Researcher: The target is an acyl carrier protein from an unclassified Streptomyces, possibly just one domain of it. The binder is an antibody Fv.

Target sequence: MTVQEDQQVHPAQPAQTAVPVPPVQSVADVRVVEQQLCELFAEVLGLPDIDPQDSFFDLGGHSLLASRLVRSVSTRYGVKVPLRRFYEAPTAAAVAQHLHTA

Starting design: VH: QVQLQESGPGLVKPSQTLSLSCTVSGGSINSRADVWSWIRQYPGKGLEWIGYIYYKGTTSYNPSLKSRITISQHTSENQFSLKLNSVTVADTAVYYCARYNPNGSDGGATTIWGQGTMVTVSS VL: QSVLTQPPSASGSPGQSVTISCTGTSSDIGLYDHVSWYQHHPGKAPKLIISEVSNRPSGVPDRFSGSKSGNTASLTVSGLQAEDEAEYYCSSGPSSKKYVFGGGTKLTVL

In silico complex, binder last:
């Protein structure tokens, strides 16, 4: 099922040297990204799963793991997540929201 | 301090169901980040993970055993259990329960094991 | 079947150092730091000696150390003592619906 965008205000520009995927701006896309981030958090933390609002640091995260996480997020999604911003809201939900608005 | 103790029959006949319990003391089975596992060791061989149960009853099982395994939490008894159906002599092993936590008392991941219980499958 | 490969045996004389390898996939070892090492003396429960690749729990002698390079984790036991004679297992998990063990290494102190 494809969720559609009426607001494709997106820089969908293959005219540069890279061909970025246009951002998808829908609730379903944010929730899909959120779930993907929960899986990444769990892999980084060594846990079977986590909930979107769980604090990375409450579940055994520390600064080295946080750096690995934000680097992995940046690689997978092509959007930089500043480490400072992650420390302010260290949850899969907050990172998903950041990726949605970046 | 959290301690784990396995209990169950030491002898089971082929084709029957092996049932084991792990009693947890000094902590709660219903904690947020604990992963509760069953692991076994064949005589003279290495360790084999059987499966785990996690908060909200989420389970994961070793694919080679998955069709025969059920792991359950029993919160009122502070226990979790293993059932292994249709056992054969190849299921003879020492069975351990274990608790993994990513944020243990030392600030790092930790695993605590029970003492183990020998289960023999024989006619 | 194990996805983590260890040598079946290792040996060293008292006072020497021995390193035991544990090789897996990138998802088991290379990408994440969820490698643990257990010491198992016959008749006793396994004991955690290294977690998260290199973390040594309280009460474990500092002659035990862990590291990794690529898809291979290593346990080094320096200053070998007679009580170090045991089976040693690596594991990875329990993340990503996996919890896997190496086949074990029997360490003999000569």
């Amino acid at each position: 099922m494809t969720v559609q965008e009426d607001q494709q205000v997106h820089p969908a520009q293959p005219a540069q040297t890279a061909v970025p995927v246009p951002p998808v701006q829908s609730v379903a896309d944010v929730r899909v990204v959120e779930q993907q981030l929960c899986e990444l958090f769990a892999e980084v933390l060594g846990l079977p799963d986590i909930d979107p609002q769980d604090s990375f640091f409450d579940l055994g995260g520390h600064s080295l793991l946080a750096s690995r996480l934000v680097r992995s997020v940046s690689t997978r999604y092509g959007v930089k997540v500043p480490l400072r911003r992650f420390y302010e809201a260290p949850t899969a939900a907050a990172v998903a929201q950041h990726l949605h608005t970046a | 301090q959290v301690q784990l103790q396995e209990s169950g029959p030491g002898l089971v006949k082929p084709s029957q169901t092996l049932s084991l319990s792990c009693t947890v003391s000094g902590g709660s089975i219903n904690s947020r980040a604990d992963v509760w596992s069953w692991i076994r060791q064949y005589p003279g061989k290495g360790l084999e993970w059987i499966g785990y149960i996690y908060y909200k009853g989420t389970t994961s099982y070793n694919p080679s055993l998955k069709s025969r395994i059920t792991i359950s939490q029993h919160t009122s008894e502070n226990q979790f259990s293993l059932k292994l159906n249709s056992v054969t002599v190849a299921d003879t092993a020492v069975y351990y329960c274990a608790r993994y936590n990513p944020n243990g008392s030392d600030g790092g991941a930790t695993t605590i094991w029970g003492q183990g219980t020998m289960v023999t499958v024989s006619s | 079947q194990s996805v983590l490969t260890q040598p079946p045996s290792a040996s060293g004389s008292p006072g020497q150092s021995v390193t035991i390898s544990c090789t897996g996939t990138s998802s088991d070892i290379g990408l994440y730091d969820h490698v643990s090492w257990y010491q198992h003396h016959p008749g006793k429960a396994p004991k955690l000696i290294i977690s998260e690749v290199s973390n040594r729990p309280s009460g474990v002698p500092d002659r035990f150390s862990g590291s990794k390079s690529g898809n291979t984790a290593s346990l080094t036991v320096s200053g070998l003592q007679a009580e170090d004679e045991a089976e040693y297992y690596c594991s990875s998990g329990p993340s990503s619906k996996k919890y896997v063990f190496g086949g074990g290494t029997k360490l003999t102190v000569l």

Where is the site?

Modeller: It spans the target's Leu40 to His62, plus Arg68, and mixes helices and loops with acidic and nonpolar side chains. Binder residues are marked HC or LC for heavy or light chain, numbered sequentially along each; unmarked residues are the target's. All structures and outcomes here are predictions, with no binding measurements behind them.

Researcher: What does HC tyrosine 52 to phenylalanine do?

Modeller: Predicted affinity decreases, so the starting design remains the current lead. Either ring rests on Pro48, but the pose shifts. Despite new packing elsewhere, LC Tyr32 and LC His34 lose their hydrogen bonds to Glu43. The hydroxyl may help position the binder indirectly.

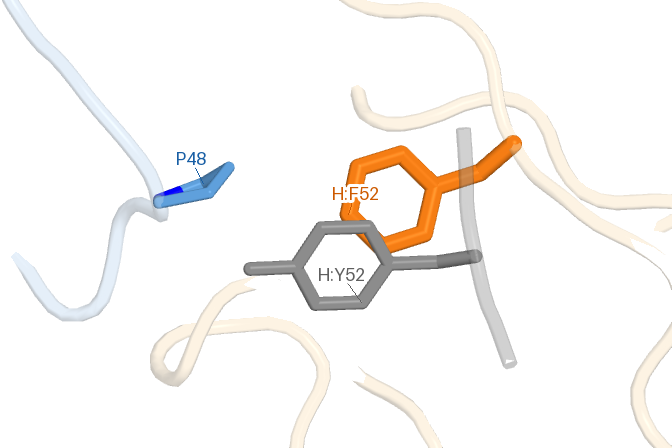
HC tyrosine 52 to phenylalanine beside Pro48, with the old side chain gray, the new one orange and target residues blue. In every panel, a dashed line is a polar contact in that particular model; the discussion ignores those that don't recur across predictions.

Researcher: And HC valine 35 to aspartate?

Modeller: Predicted affinity decreases sharply, and we drop it. The valine in CDR-H1 lies against Pro48, whereas this candidate has no reliable pose to inspect. A charge probably suits that nonpolar contact poorly, especially near an acidic loop.

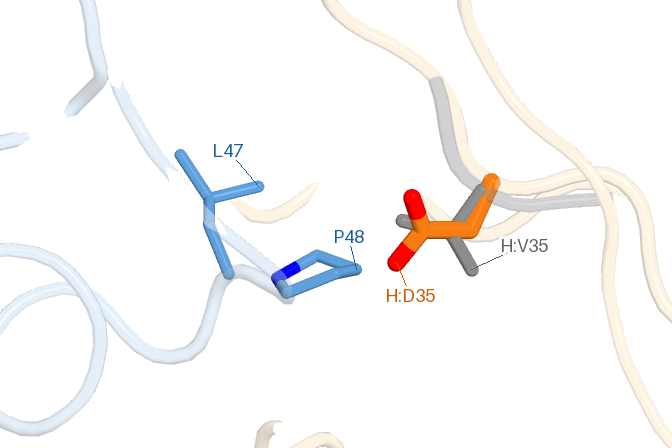
HC valine 35 to aspartate, laid onto the earlier pose, with Leu47 and Pro48.

Researcher: What about HC arginine 32 to lysine with HC alanine 33 to glycine?

Modeller: Predicted affinity increases, making this the current lead. Lysine keeps the arginine's salt bridge to Asp54 and its packing on Leu59, while glycine, like alanine, only grazes Leu47 and Leu59. These contacts don't explain the gain, and neither substitution can be credited alone.

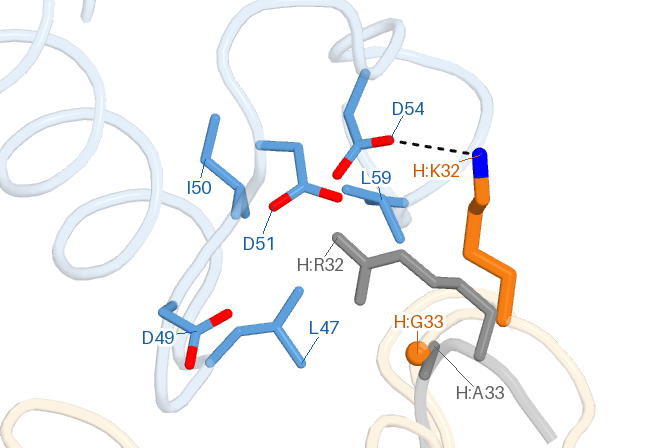
HC arginine 32 to lysine and HC alanine 33 to glycine, near Leu47, Asp54 and Leu59.

Researcher: How does HC tyrosine 54 to phenylalanine fare alongside HC tyrosine 55 to methionine?

Modeller: There is a large decrease in predicted affinity, so both are discarded. HC Phe54 still covers Pro48 and Asp49 and adds Leu47, but lacks the tyrosine's hydrogen bond to the Asp49 backbone. HC position 55 stays peripheral. HC Lys56 also loses a salt bridge to Asp49, though HC Thr58 gains a hydrogen bond there. The missing hydroxyl is a plausible cause, but the pairing leaves that open.

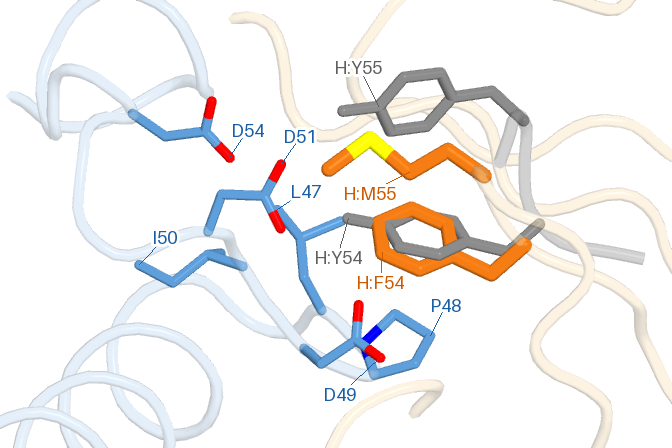
HC tyrosine 54 to phenylalanine and HC tyrosine 55 to methionine, with Pro48, Asp49 and Asp54.

Researcher: Take HC lysine 32 to glutamine, together with LC glutamate 52 to leucine.

Modeller: Predicted affinity decreases, and the current lead stands. Neutral glutamine still leans on Leu59 but gives up the Asp54 salt bridge. LC position 52 only brushes His62 with either residue. The lost charge pair may be responsible, though the leucine could contribute.

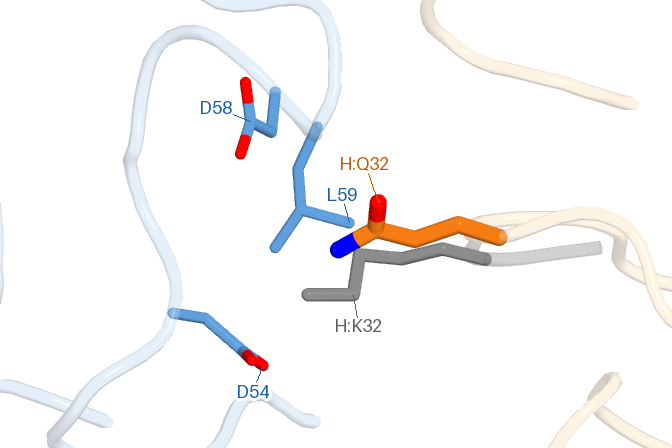
HC lysine 32 to glutamine, with Asp54, Asp58 and Leu59.

Researcher: What follows from LC histidine 34 to lysine plus LC proline 94 to leucine?

Modeller: The pair decreases predicted affinity and is not kept. The histidine hydrogen-bonds to the backbone of Glu43 and Gly46 and sits against Leu45 and Gly46. In a shifted pose, lysine holds only Leu45, and LC Ser95 leaves Gly46 too. LC position 94 makes little contact either way. A compact ring may fit this backbone better than a flexible chain, but the two effects can't be separated.

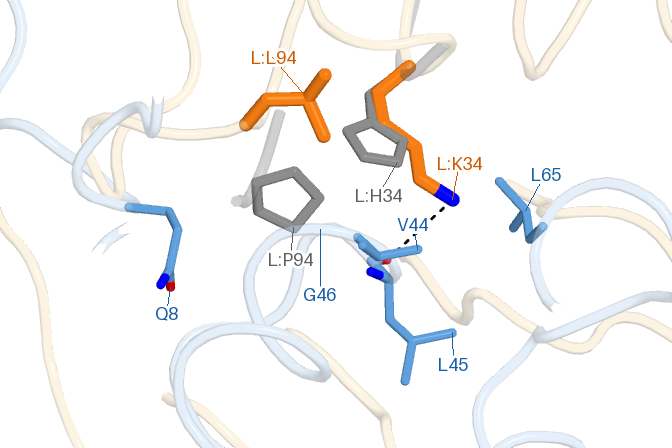
LC histidine 34 to lysine and LC proline 94 to leucine near Val44, Leu45 and Gly46, with the old binder laid onto the new pose.

Researcher: And HC proline 102 to alanine, in CDR-H3?

Modeller: Predicted affinity is essentially unchanged, so the proline stays. It contacts Leu47 and Leu59, while the smaller alanine reaches only Leu47. Apparently neither the ring's rigidity nor its contact with Leu59 adds much.

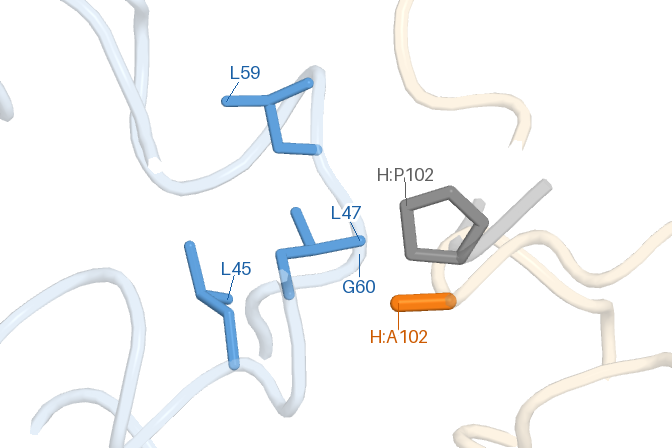
HC proline 102 to alanine, with Leu45, Leu47, Leu59 and Gly60.

Researcher: What happens with HC tyrosine 54 to arginine?

Modeller: Predicted affinity decreases steeply, and the candidate is set aside. Arginine forms salt bridges with Asp51 and Asp54 but abandons the tyrosine's packing on Pro48 and Asp49 and its backbone hydrogen bond. The binder shifts: HC Lys32 trades Asp54 and Leu59 for Asp58, and HC Val35 comes off Pro48. Even on an acidic surface, new charge pairs seem unable to repay a disrupted fit.

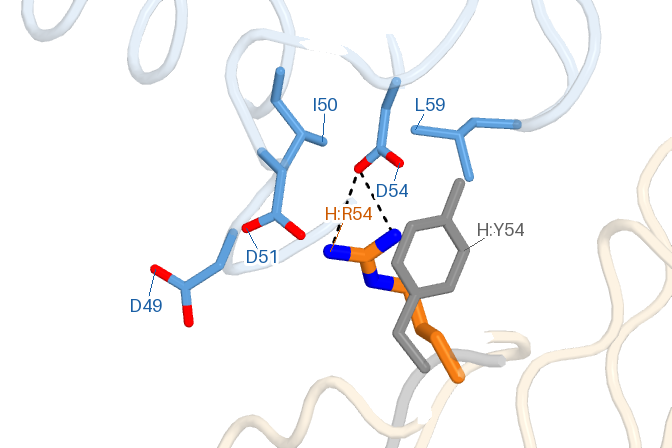
HC tyrosine 54 to arginine near Asp49, Asp51 and Asp54, with the old binder laid onto the new pose.

Researcher: And HC tyrosine 54 to glutamine?

Modeller: That leaves predicted affinity about level, and we retain tyrosine. Glutamine reproduces both the packing on Pro48 and Asp49 and the hydrogen bond to the Asp49 backbone. An aromatic ring therefore looks optional, provided the side chain does both jobs.

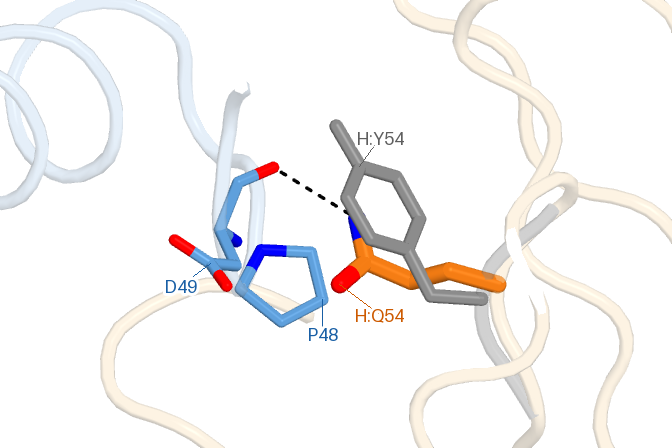
HC tyrosine 54 to glutamine beside Pro48 and Asp49, with the old binder laid onto the new pose.

Researcher: How about HC asparagine 103 to serine?

Modeller: Predicted affinity hardly moves, and the current lead holds. Asparagine rests on Gly60, while the shorter serine merely skims Asp58, Leu59 and Gly60. LC Lys97 picks up Pro48, so the lost contact is probably minor or offset.

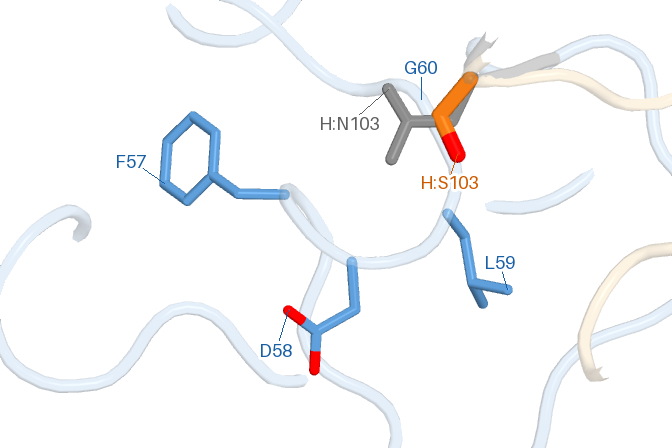
HC asparagine 103 to serine, with Asp58, Leu59 and Gly60.

Researcher: What does HC proline 102 to leucine give?

Modeller: An increase in predicted affinity, and this becomes the current lead. Leucine keeps the proline's contacts with Leu47 and Leu59 and extends to Leu45 and Gly60, while HC Asn103 lets go of Gly60. Since alanine makes little difference, the benefit probably comes from a side chain large enough to cover this hydrophobic patch.

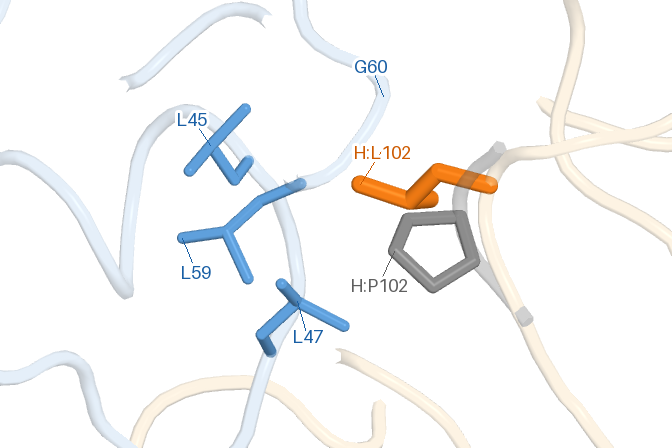
HC proline 102 to leucine, among Leu45, Leu47, Leu59 and Gly60.

Researcher: And HC tyrosine 54 to asparagine?

Modeller: Predicted affinity decreases markedly, so tyrosine remains. Asparagine preserves the hydrogen bond to the Asp49 backbone but not the packing on Pro48 and Asp49. HC Tyr55 gains contacts with Asp54 and Leu59, while HC Lys32 and HC Leu102 both lose Leu59. One carbon shorter than glutamine, asparagine seems too small to do both jobs.

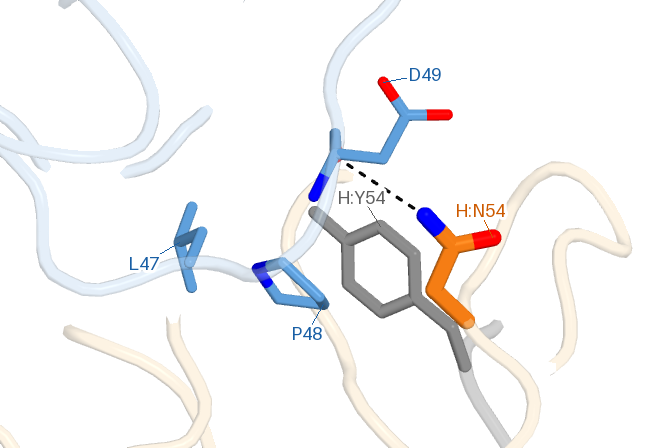
HC tyrosine 54 to asparagine, with Leu47, Pro48 and Asp49.

Researcher: What comes of HC glycine 108 to arginine?

Modeller: Predicted affinity increases, and the candidate takes over as the current lead. Glycine has no consistent target contact, but the long arginine reaches from CDR-H3 to hydrogen-bond with His62, and LC Glu52 now bonds to His62 as well. This new polar anchor appears to outweigh losing the LC Asp33 salt bridge to Arg68 and the LC Ser96 hydrogen bond to Glu43.

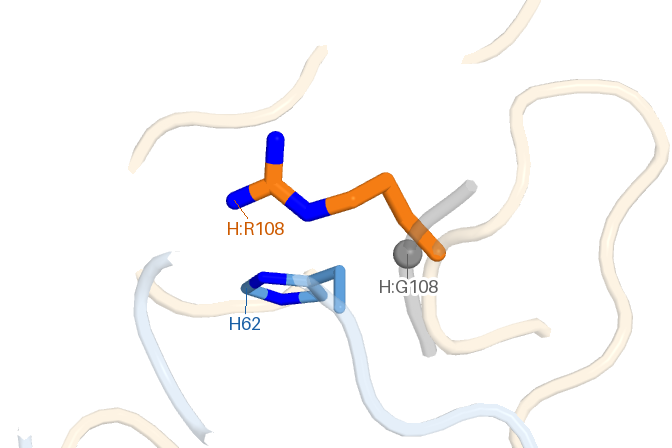
HC glycine 108 to arginine, with His62.

Researcher: What about LC glutamate 52 to serine?

Modeller: The decrease in predicted affinity is large, and we keep glutamate. The short serine loses the hydrogen bond to His62 and has no lasting hold on the target. The LC Asp33 salt bridge to Arg68 returns without making up the difference, which suggests His62 is the more valuable partner in this design.

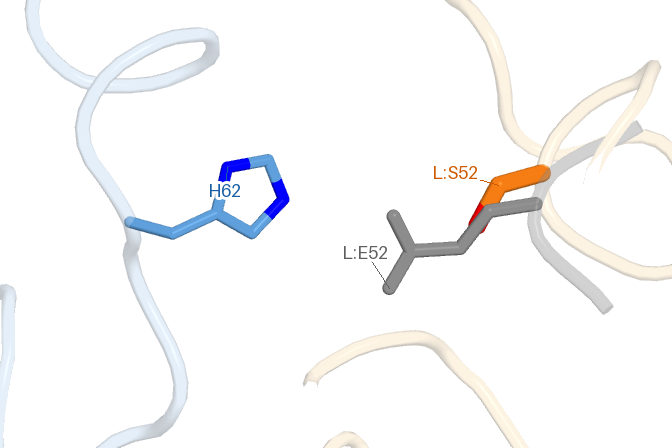
LC glutamate 52 to serine, with His62.

Researcher: And HC aspartate 34 to serine?

Modeller: No real change in predicted affinity, so it isn't carried forward. Neither residue engages the target steadily, which may explain why removing this charge matters so little.

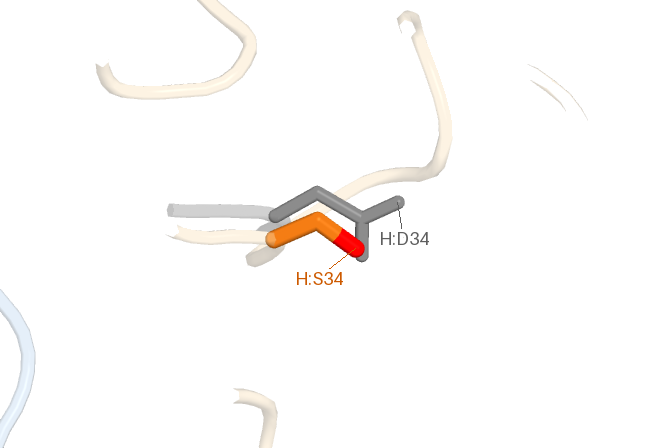
HC aspartate 34 to serine, with no target residue close enough to draw.

Researcher: How does HC tyrosine 100 to phenylalanine turn out?

Modeller: It decreases predicted affinity, leaving the current lead in place. Tyrosine only lightly meets Gly46 and Leu47, and phenylalanine makes no stable contact. However, HC Leu102 loses Leu45, Leu47 and Leu59, even as HC Asn103 gains hydrogen bonds to the Leu45 and Leu59 backbone. The hydroxyl may help hold CDR-H3 so that its leucine sits on the patch.

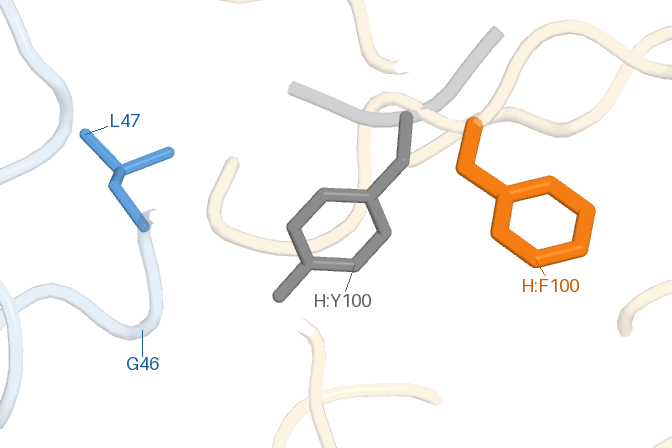
HC tyrosine 100 to phenylalanine, with Gly46 and Leu47.

Researcher: Which design is best overall?

Modeller: The one carrying HC Lys32, HC Gly33, HC Leu102 and HC Arg108. Its predicted affinity is far above that of the start, and its interface is modelled with confidence.

Final design: VH: QVQLQESGPGLVKPSQTLSLSCTVSGGSINSKGDVWSWIRQYPGKGLEWIGYIYYKGTTSYNPSLKSRITISQHTSENQFSLKLNSVTVADTAVYYCARYNLNGSDGRATTIWGQGTMVTVSS VL: QSVLTQPPSASGSPGQSVTISCTGTSSDIGLYDHVSWYQHHPGKAPKLIISEVSNRPSGVPDRFSGSKSGNTASLTVSGLQAEDEAEYYCSSGPSSKKYVFGGGTKLTVL

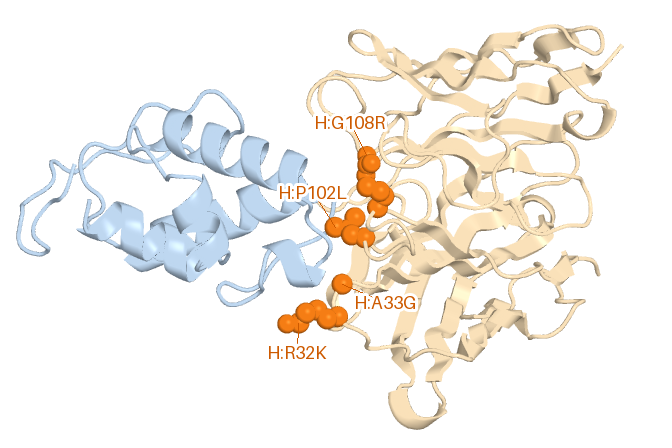
The whole final complex, with the target pale blue, the binder pale orange and side chains that differ from the start as orange spheres.

Researcher: So what does this target want from a binder?

Modeller: The predictions favor a sizeable nonpolar side chain at HC position 102, covering Leu45, Leu47 and Leu59, and long polar partners for His62, namely HC Arg108 and LC Glu52. Pro48 is best enclosed by HC Val35, HC Tyr52 and a residue at HC position 54 that both packs there and hydrogen-bonds to the Asp49 backbone, as tyrosine or glutamine does.

The favored design also pairs HC Lys32 with Asp54 and HC Lys56 with Asp49 and Asp51, while LC Tyr32 and LC His34 hold the stretch from Glu43 to Gly46, although these roles are not tested singly.

The predictions argue against an acid at HC position 35, arginine or asparagine at HC position 54, and shortening LC Glu52 to serine. They also disfavor removing the hydroxyl from HC Tyr52 or HC Tyr100, where a small change disturbs contacts elsewhere in the interface.